The surface this minibinder covers is mostly one helix of its target, a DUF4440 domain-containing protein from Rotaria, along with parts of a neighbouring helix and nearby loops. It presents a small nonpolar patch bordered by charged and polar side chains.

Target sequence: MAETHKKIVQQFVQALDAHHLHDLDNVLEHYVEKIEHSDIVFKNIDEAREYYFKEHQAHPSAEWKIIEFQQDDQYNDTLTARVSYNHHIYHTTYTFSSGGKIEKIHSVPEHHHNT

Starting binder, 82 residues: NPPPPAAERIARARGMSRDELLAELRAAAMEFARLPNLTERDREFVEFLLENERRGGSYDTLLFLVEMGYRRIERKWRELAQ

Predicted starting complex, target first:
Amino acid sequence: MAETHKKIVQQFVQALDAHHLHDLDNVLEHYVEKIEHSDIVFKNIDEAREYYFKEHQAHPSAEWKIIEFQQDDQYNDTLTARVSYNHHIYHTTYTFSSGGKIEKIHSVPEHHHNT
Amino acid sequence: NPPPPAAERIARARGMSRDELLAELRAAAMEFARLPNLTERDREFVEFLLENERRGGSYDTLLFLVEMGYRRIERKWRELAQ
């Protein structure tokens, strides 16, 4: 189960990096929801494809990479990872459905503050 | 009248030329825009398709955009039927 969570997130991030947005059905539930910080970014897989298409248009050379996997919580069906995109690192929590696909994505950018 | 299934429309779009895809992109945007009860997100989607029709793009990009249009039309019809 832990290997399955990591494998699905690896496949998802690889699909984003390769711009294979038709393949998202393999890893995302149709009702997938993404929240960035506190804002709902998309609420289903059609909106997800639109969102990632727009991101690619805006940043065509940006890479999606998993920096490291962090917490894998088998009891809550969540996996946390640090994911790199467009020169930023995001703390990302993936919630899995009973069917083993991603149903929720919550990301928060890492911030460095200095005066 | 409900539209044909998105999968059938997508299959036919793959046989279109680039110029036909541009015309179809605009047609799909207008088809969606005429549906009742459009939300703000729905109107933003119409503008997104029309912006990309004006911008143009590669064959694969235009095909993907037309496919998105057909899927959103199909989804909206299902919502209206409920």
């Amino acid at each position: 189960m832990a290997e399955t969570h990591k494998k699905i997130v690896q496949q998802f991030v690889q699909a984003l990096d390769a711009h294979h947005l038709h393949d998202l059905d393999n890893v995302l539930e149709h009702y997938v929801e993404k929240i960035e910080h506190s804002d709902i970014v998309f609420k289903n897989i059609d909106e997800a494809r639109e969102y990632y298409f727009k991101e690619h248009q805006a940043h065509p050379s940006a890479e999606w990479k998993i920096i490291e996997f962090q917490q894998d919580d088998q009891y809550n069906d969540t996996l946390t990872a640090r994911v790199s995109y467009n020169h930023h690192i995001y703390h990302t929590t993936y919630t899995f459905s009973s069917g083993g696909k991603i149903e929720k994505i919550h990301s928060v950018p890492e911030h460095h503050h200095n005066t | 009248n409900p539209p044909p299934p998105a999968a059938e429309r997508i299959a036919r779009a793959r046989g279109m030329s680039r110029d036909e895809l541009l015309a179809e992109l605009r047609a799909a945007a207008m088809e969606f825009a005429r549906l009742p009860n459009l939300t703000e997100r729905d109107r933003e989607f119409v503008e997104f398709l029309l912006e990309n029709e004006r911008r143009g793009g590669s064959y694969d990009t235009l095909l993907f955009l037309v496919e998105m249009g057909y899927r959103r039309i199909e989804r909206k019809w299902r919502e209206l039927a409920q």

The binder meets this surface with its third and fourth helices. Its F48, T61, F64, L65 and M68 gather around target F53, while several of its arginines lie near the target's charged stretch from K43 to E50.

Every structure and every change in binding described here is computed, and none is measured. Each mutant is compared with the parent, the best design up to that point, and a swap is carried forward only if the mutant ranks higher.

## Mutant 1: N52Q

Binder N52, on helix 3, hydrogen-bonds to target Q57, and N52Q lengthens it by one carbon. Predicted affinity rises, and the mutant becomes the parent.

Glutamine keeps the hydrogen bond, perhaps with easier geometry thanks to its longer reach. Elsewhere, binder R71 settles against target D46, while binder R72 stops packing against target E50 but keeps its salt bridge.

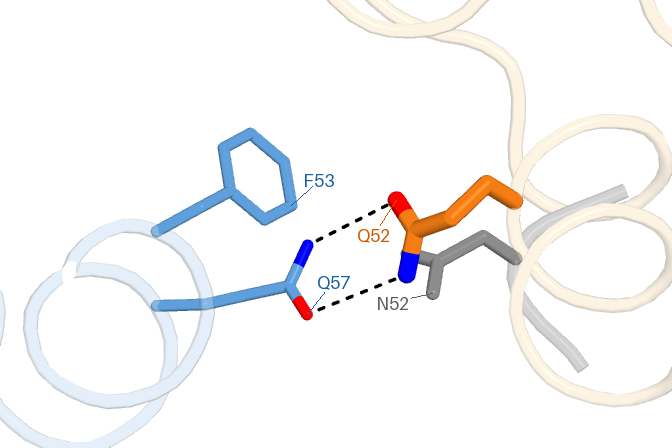
N52Q near target F53 and Q57, with the old side chain in gray, the new one in orange and target residues in blue. Here and below, any dashes link polar atoms that lie close in one sampled model; some don't hold up in repeat predictions, and the text doesn't count them.

## Mutant 2: F48E

The ring of binder F48 rests against target F53 and K54. F48E replaces it with an acid, and the mutant ranks far lower.

No reliable bound arrangement emerges. Glutamate could in principle pair with the target's lysine, but that apparently cannot replace a broad nonpolar face beside the target's phenylalanine.

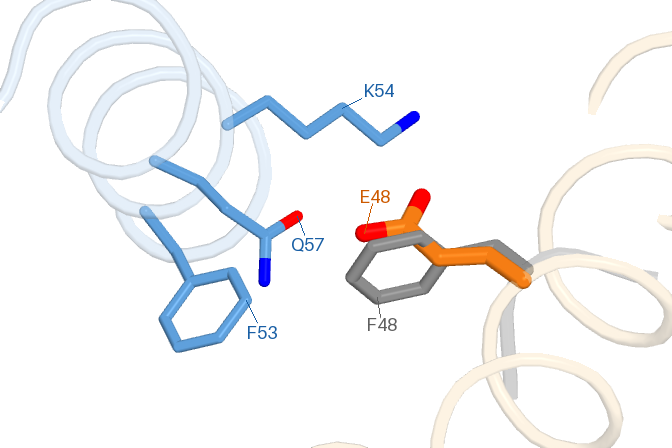
F48E laid onto the parent's pose, with target F53, K54 and Q57.

## Mutant 3: R55E

R55E reverses the charge of a helix 3 arginine that lies against target Q57 and hydrogen-bonds to it. Predicted affinity falls.

The glutamate finds no lasting partner, although binder R72 regains its packing with target E50. A likely reason is that the shorter side chain cannot span the gap to target Q57.

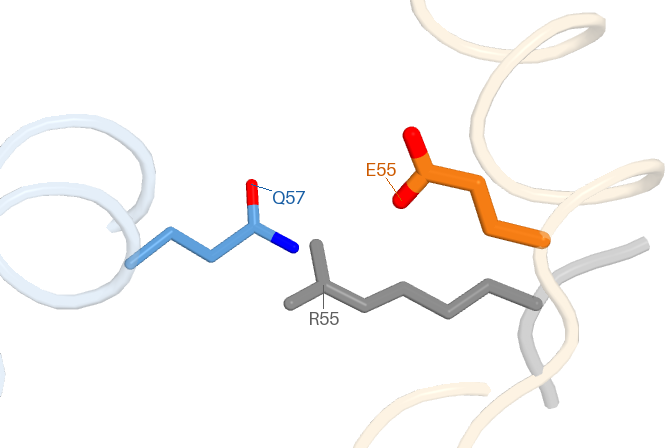
R55E beside target Q57.

## Mutant 4: E67N

On helix 4, binder E67 only grazes target H22. With E67N, which shortens the side chain and removes its charge, the design ranks lower.

Asparagine brushes the same histidine, and binder R41 gains a salt bridge to target E47. These contacts do not explain the loss.

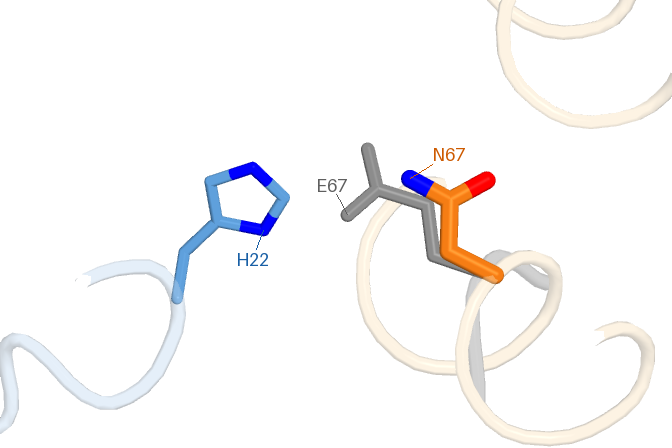
E67N next to target H22.

## Mutant 5: F64Y

Binder F64 nestles among target L21, H22, R49 and F53. F64Y adds a hydroxyl to the tip of its ring, and predicted affinity falls sharply.

Tyrosine touches the same residues, so the contacts alone give no reason. One possibility is that the hydroxyl is crowded, or is shielded from water without a good hydrogen-bond partner.

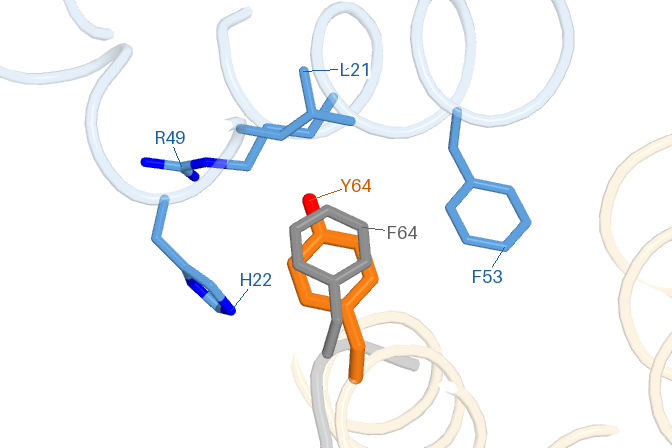
F64Y among target L21, H22, R49 and F53.

## Mutant 6: R71M

Binder R71 leans on target D46, with its positive charge close to that of target R49. R71M makes the position neutral. This mutant ranks well below the parent.

Methionine packs against target H22 and R49, and binder R41 packs and forms a salt bridge with target E47. However, binder F45, F64 and M68 lose their packing with target E50, R49 and F53, respectively. The interface seems to shift, at a cost that outweighs any relief from charge repulsion.

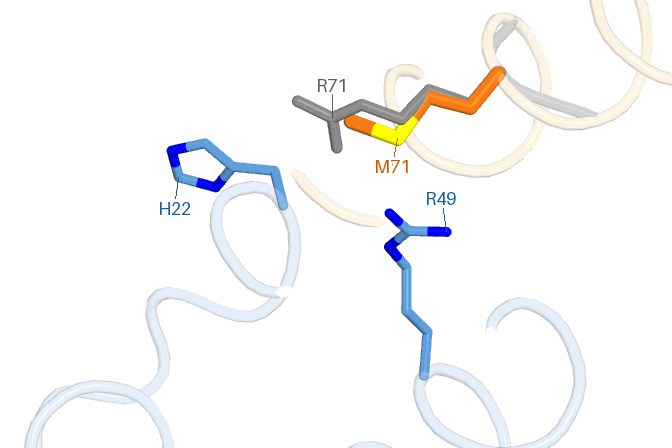
R71M with target H22 and R49, the parent laid onto the mutant's pose.

## Mutant 7: T61R

T61R puts a long, charged side chain on helix 4, where a compact threonine touches target F53. The result is a large fall in predicted affinity.

The binder can no longer be placed with confidence. Arginine is probably too bulky and too polar for the cluster around the target's ring.

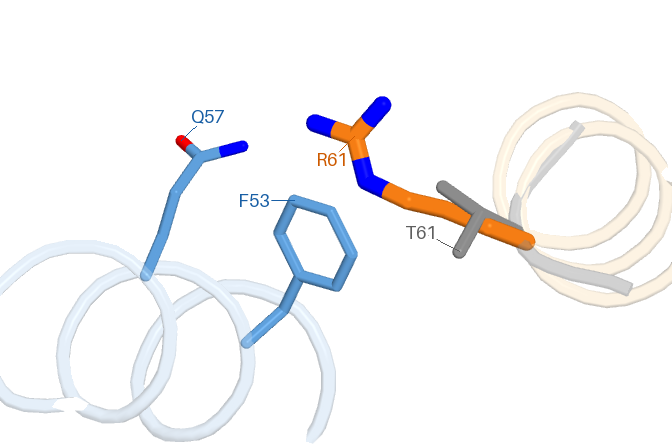
T61R superimposed on the parent's pose, near target F53 and Q57.

## Mutant 8: R72Y

Binder R72 forms a salt bridge with target E50, and R72Y trades its charge for an aromatic ring. Predicted affinity rises substantially, so R72Y joins N52Q in the parent.

Tyrosine packs against target D46 and E47 and hydrogen-bonds to target E50. Binder R71 gains packing with target R49, while binder M68 loses it with target F53. The ring likely covers more of the target helix than a flexible arginine does, and the hydroxyl still gives the acid a partner.

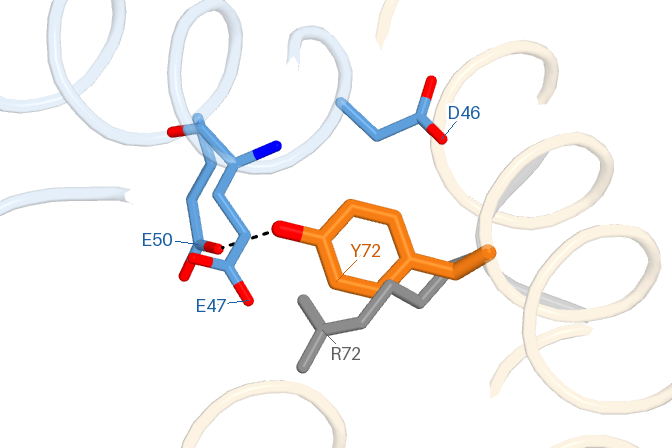
R72Y alongside target D46, E47 and E50.

## Mutant 9: F45K

On helix 3, binder F45 lies against target E50. F45K offers that acid a positive charge in place of a ring. The design ranks far lower.

The prediction gives no dependable pose. An exposed charge pair often contributes little, and here it probably cannot make up for a ring resting on the glutamate's carbon atoms.

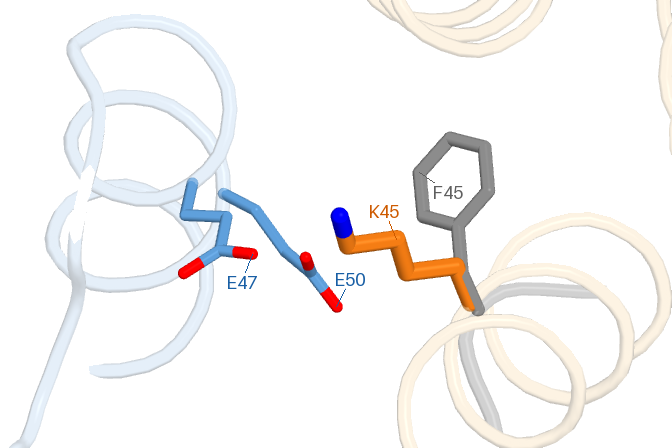
F45K placed on the parent's pose, with target E47 and E50.

## Mutant 10: R75Y

Binder R75 packs against target N44 and makes a salt bridge with target D46. After R75Y, predicted affinity falls steeply.

How this mutant would sit on the target is uncertain. The swap that helps at binder position 72 does not transfer one helical turn along, where arginine's reach and charge appear to matter more.

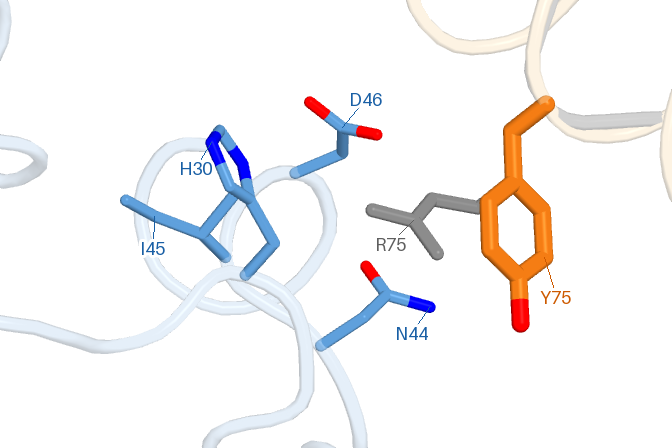
R75Y overlaid on the parent's pose, with target H30, N44, I45 and D46.

## Mutant 11: F64K

F64K puts lysine in place of the binder ring that sits among target L21, H22, R49 and F53. The mutant ranks much lower.

No well-defined complex is predicted. Lysine would give up aromatic packing and bring a positive charge near target R49. Together with F64Y, this suggests a site that prefers a fully nonpolar ring.

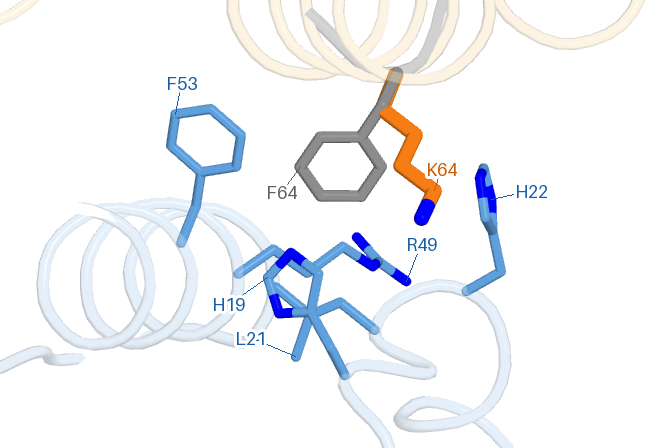
F64K laid onto the parent's pose, amid target H19, L21, H22, R49 and F53.

## Mutant 12: Q52R

In the current parent, binder Q52 touches target F53 as well as hydrogen-bonding to target Q57. Q52R lengthens it and adds a charge. Predicted affinity falls by a wide margin.

The binder's position becomes unreliable. Since glutamine outranks both asparagine and arginine, the site seems to suit a neutral side chain of intermediate length.

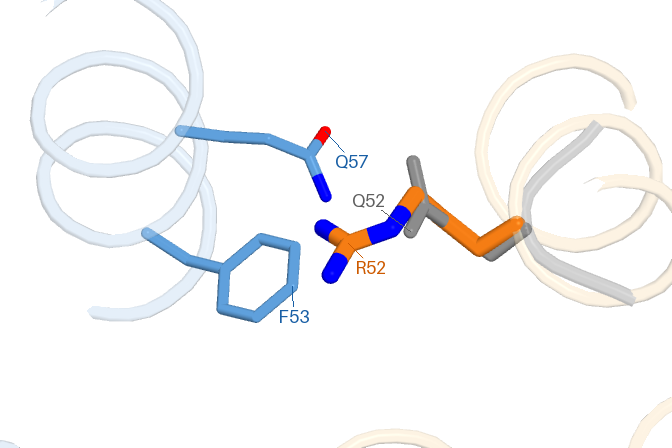
Q52R set on the parent's pose, beside target F53 and Q57.

## Mutant 13: S58D

Binder S58 sits in the loop between helices 3 and 4 and has no consistent contact with the target. S58D ranks higher and is carried forward with N52Q and R72Y.

Aspartate makes no lasting contact either, and binder R71 loses its packing with target R49, so the contacts leave the gain unexplained. Aspartate often stabilizes the start of a helix, and it may do so for helix 4.

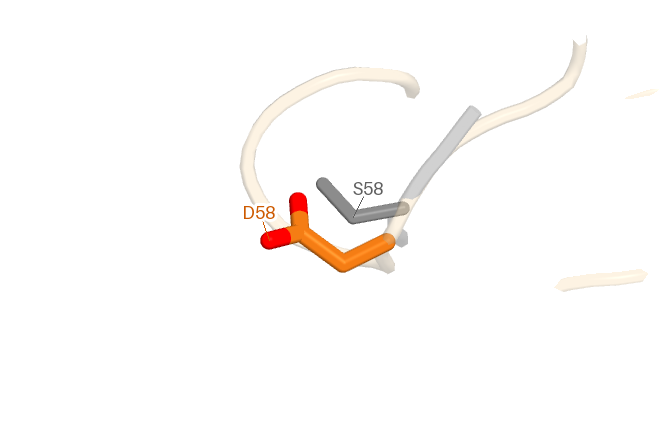
S58D, with no target residue near enough to be drawn.

## Mutant 14: F45K with D58

F45K is now applied to the parent carrying D58, in which binder F45 still rests on target E50. Again, predicted affinity falls a long way.

As before, no trustworthy pose results. The loop swap apparently does nothing to make the ring dispensable.

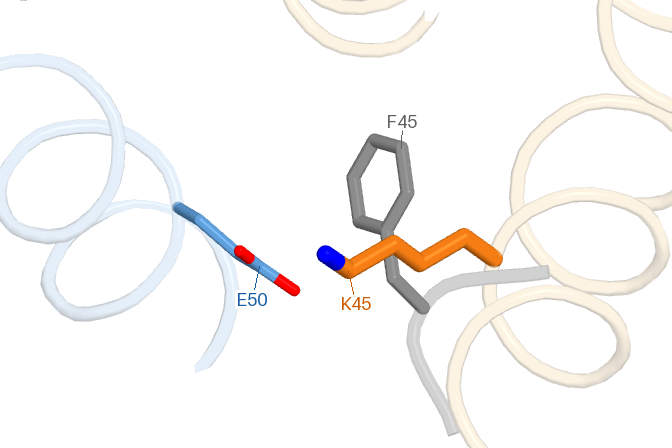
F45K next to target E50.

## Mutant 15: F45N

F45N exchanges the binder ring on target E50 for a small, neutral amide. It ranks far below the parent.

Asparagine hydrogen-bonds to target K54. Binder Q52 gains packing with target Q57, binder R55 bonds to that residue's backbone, and binder M68 returns to target F53. Binder R71 also leaves the like charge of target R49. Against this, binder Y72 loses both its packing with target D46 and its hydrogen bond to target E50. The phenylalanine may therefore help hold the binder in a position that suits the tyrosine.

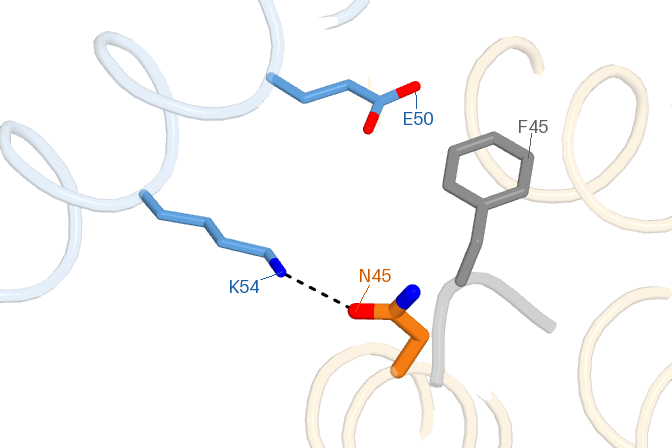
F45N with target E50 and K54.

## Mutant 16: R55S

In this parent, binder R55 only skims target Q57. R55S cuts the side chain back to serine, and predicted affinity falls.

Serine has no stable contact with the target. As with glutamate here, lost reach or lost positive charge may be responsible, though such a light contact is thin evidence.

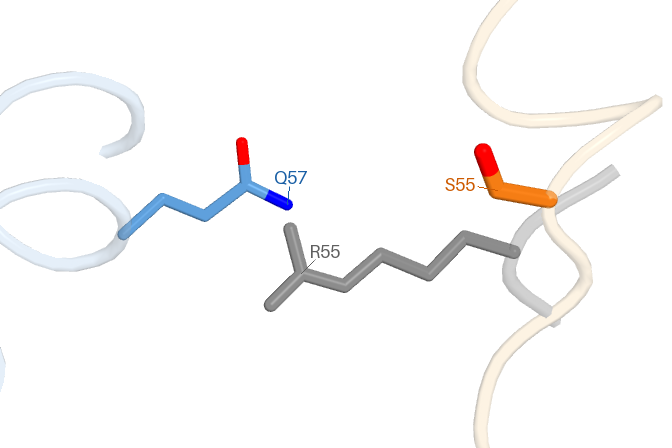
R55S near target Q57.

## Mutant 17: F45R

F45R replaces the binder phenylalanine on target E50 with a side chain whose tip is flat and positively charged. The mutant ranks much lower.

Its placement on the target is unresolved. Arginine, lysine and asparagine all remove a nonpolar ring, which is the simplest explanation for their shared outcome.

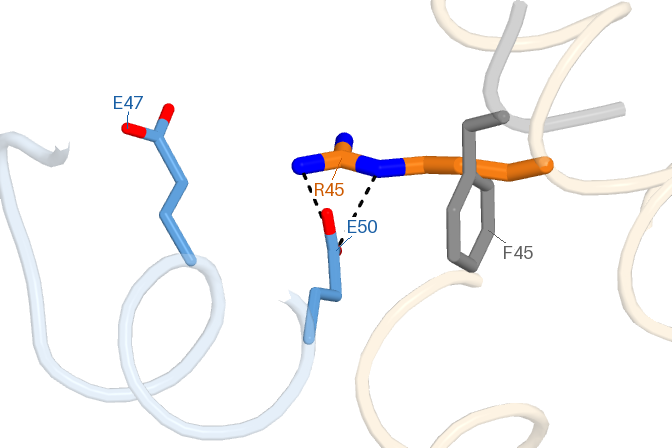
F45R beside target E47 and E50.

## What this target wants

The best design is mutant 13, N52Q/S58D/R72Y. It ranks far higher than the starting binder, and its interface is predicted with confidence.

Final sequence: NPPPPAAERIARARGMSRDELLAELRAAAMEFARLPNLTERDREFVEFLLEQERRGGDYDTLLFLVEMGYRYIERKWRELAQ

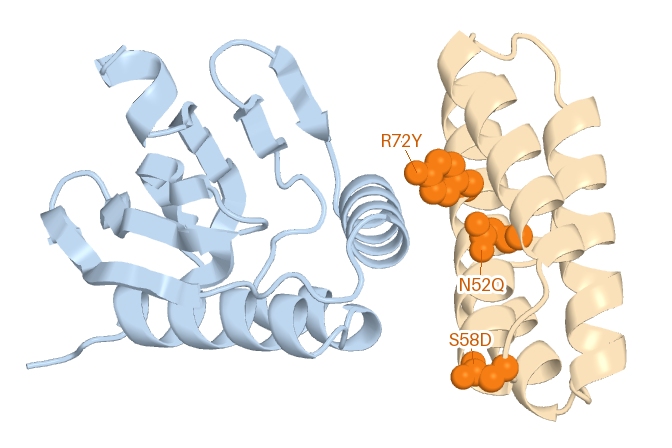
The whole final complex, with the target in pale blue, the binder in pale orange and the side chains changed by N52Q/S58D/R72Y as orange spheres.

The predictions favor a largely nonpolar cluster around target F53, built from binder F48, F64, L65 and the compact T61. Phenylalanine is preferred at binder positions 48 and 64, and at 64 even an added hydroxyl is costly. Binder F45 is likewise favored as a ring against target E50. Binder M68 also packs on that glutamate, although neither it nor L65 is tested by a swap.

Along the target's acidic stretch, the predictions favor tyrosine at binder position 72, where it combines packing with a hydrogen bond, and arginines at 71 and 75 near target D46. Binder R41, also untested, adds salt bridges to target E47 and E50. Near target Q57, the preferred binder residues are glutamine at 52 and arginine at 55. Binder D58 and E67 are favored too, for reasons their contacts do not reveal.

The swaps to avoid, by these predictions, are those that put charge into the cluster around target F53 or give up a packed ring for a possible salt bridge. Charge matching alone is a poor guide on this surface: opposite target E50, aromatic side chains outrank positive ones at both binder positions 45 and 72.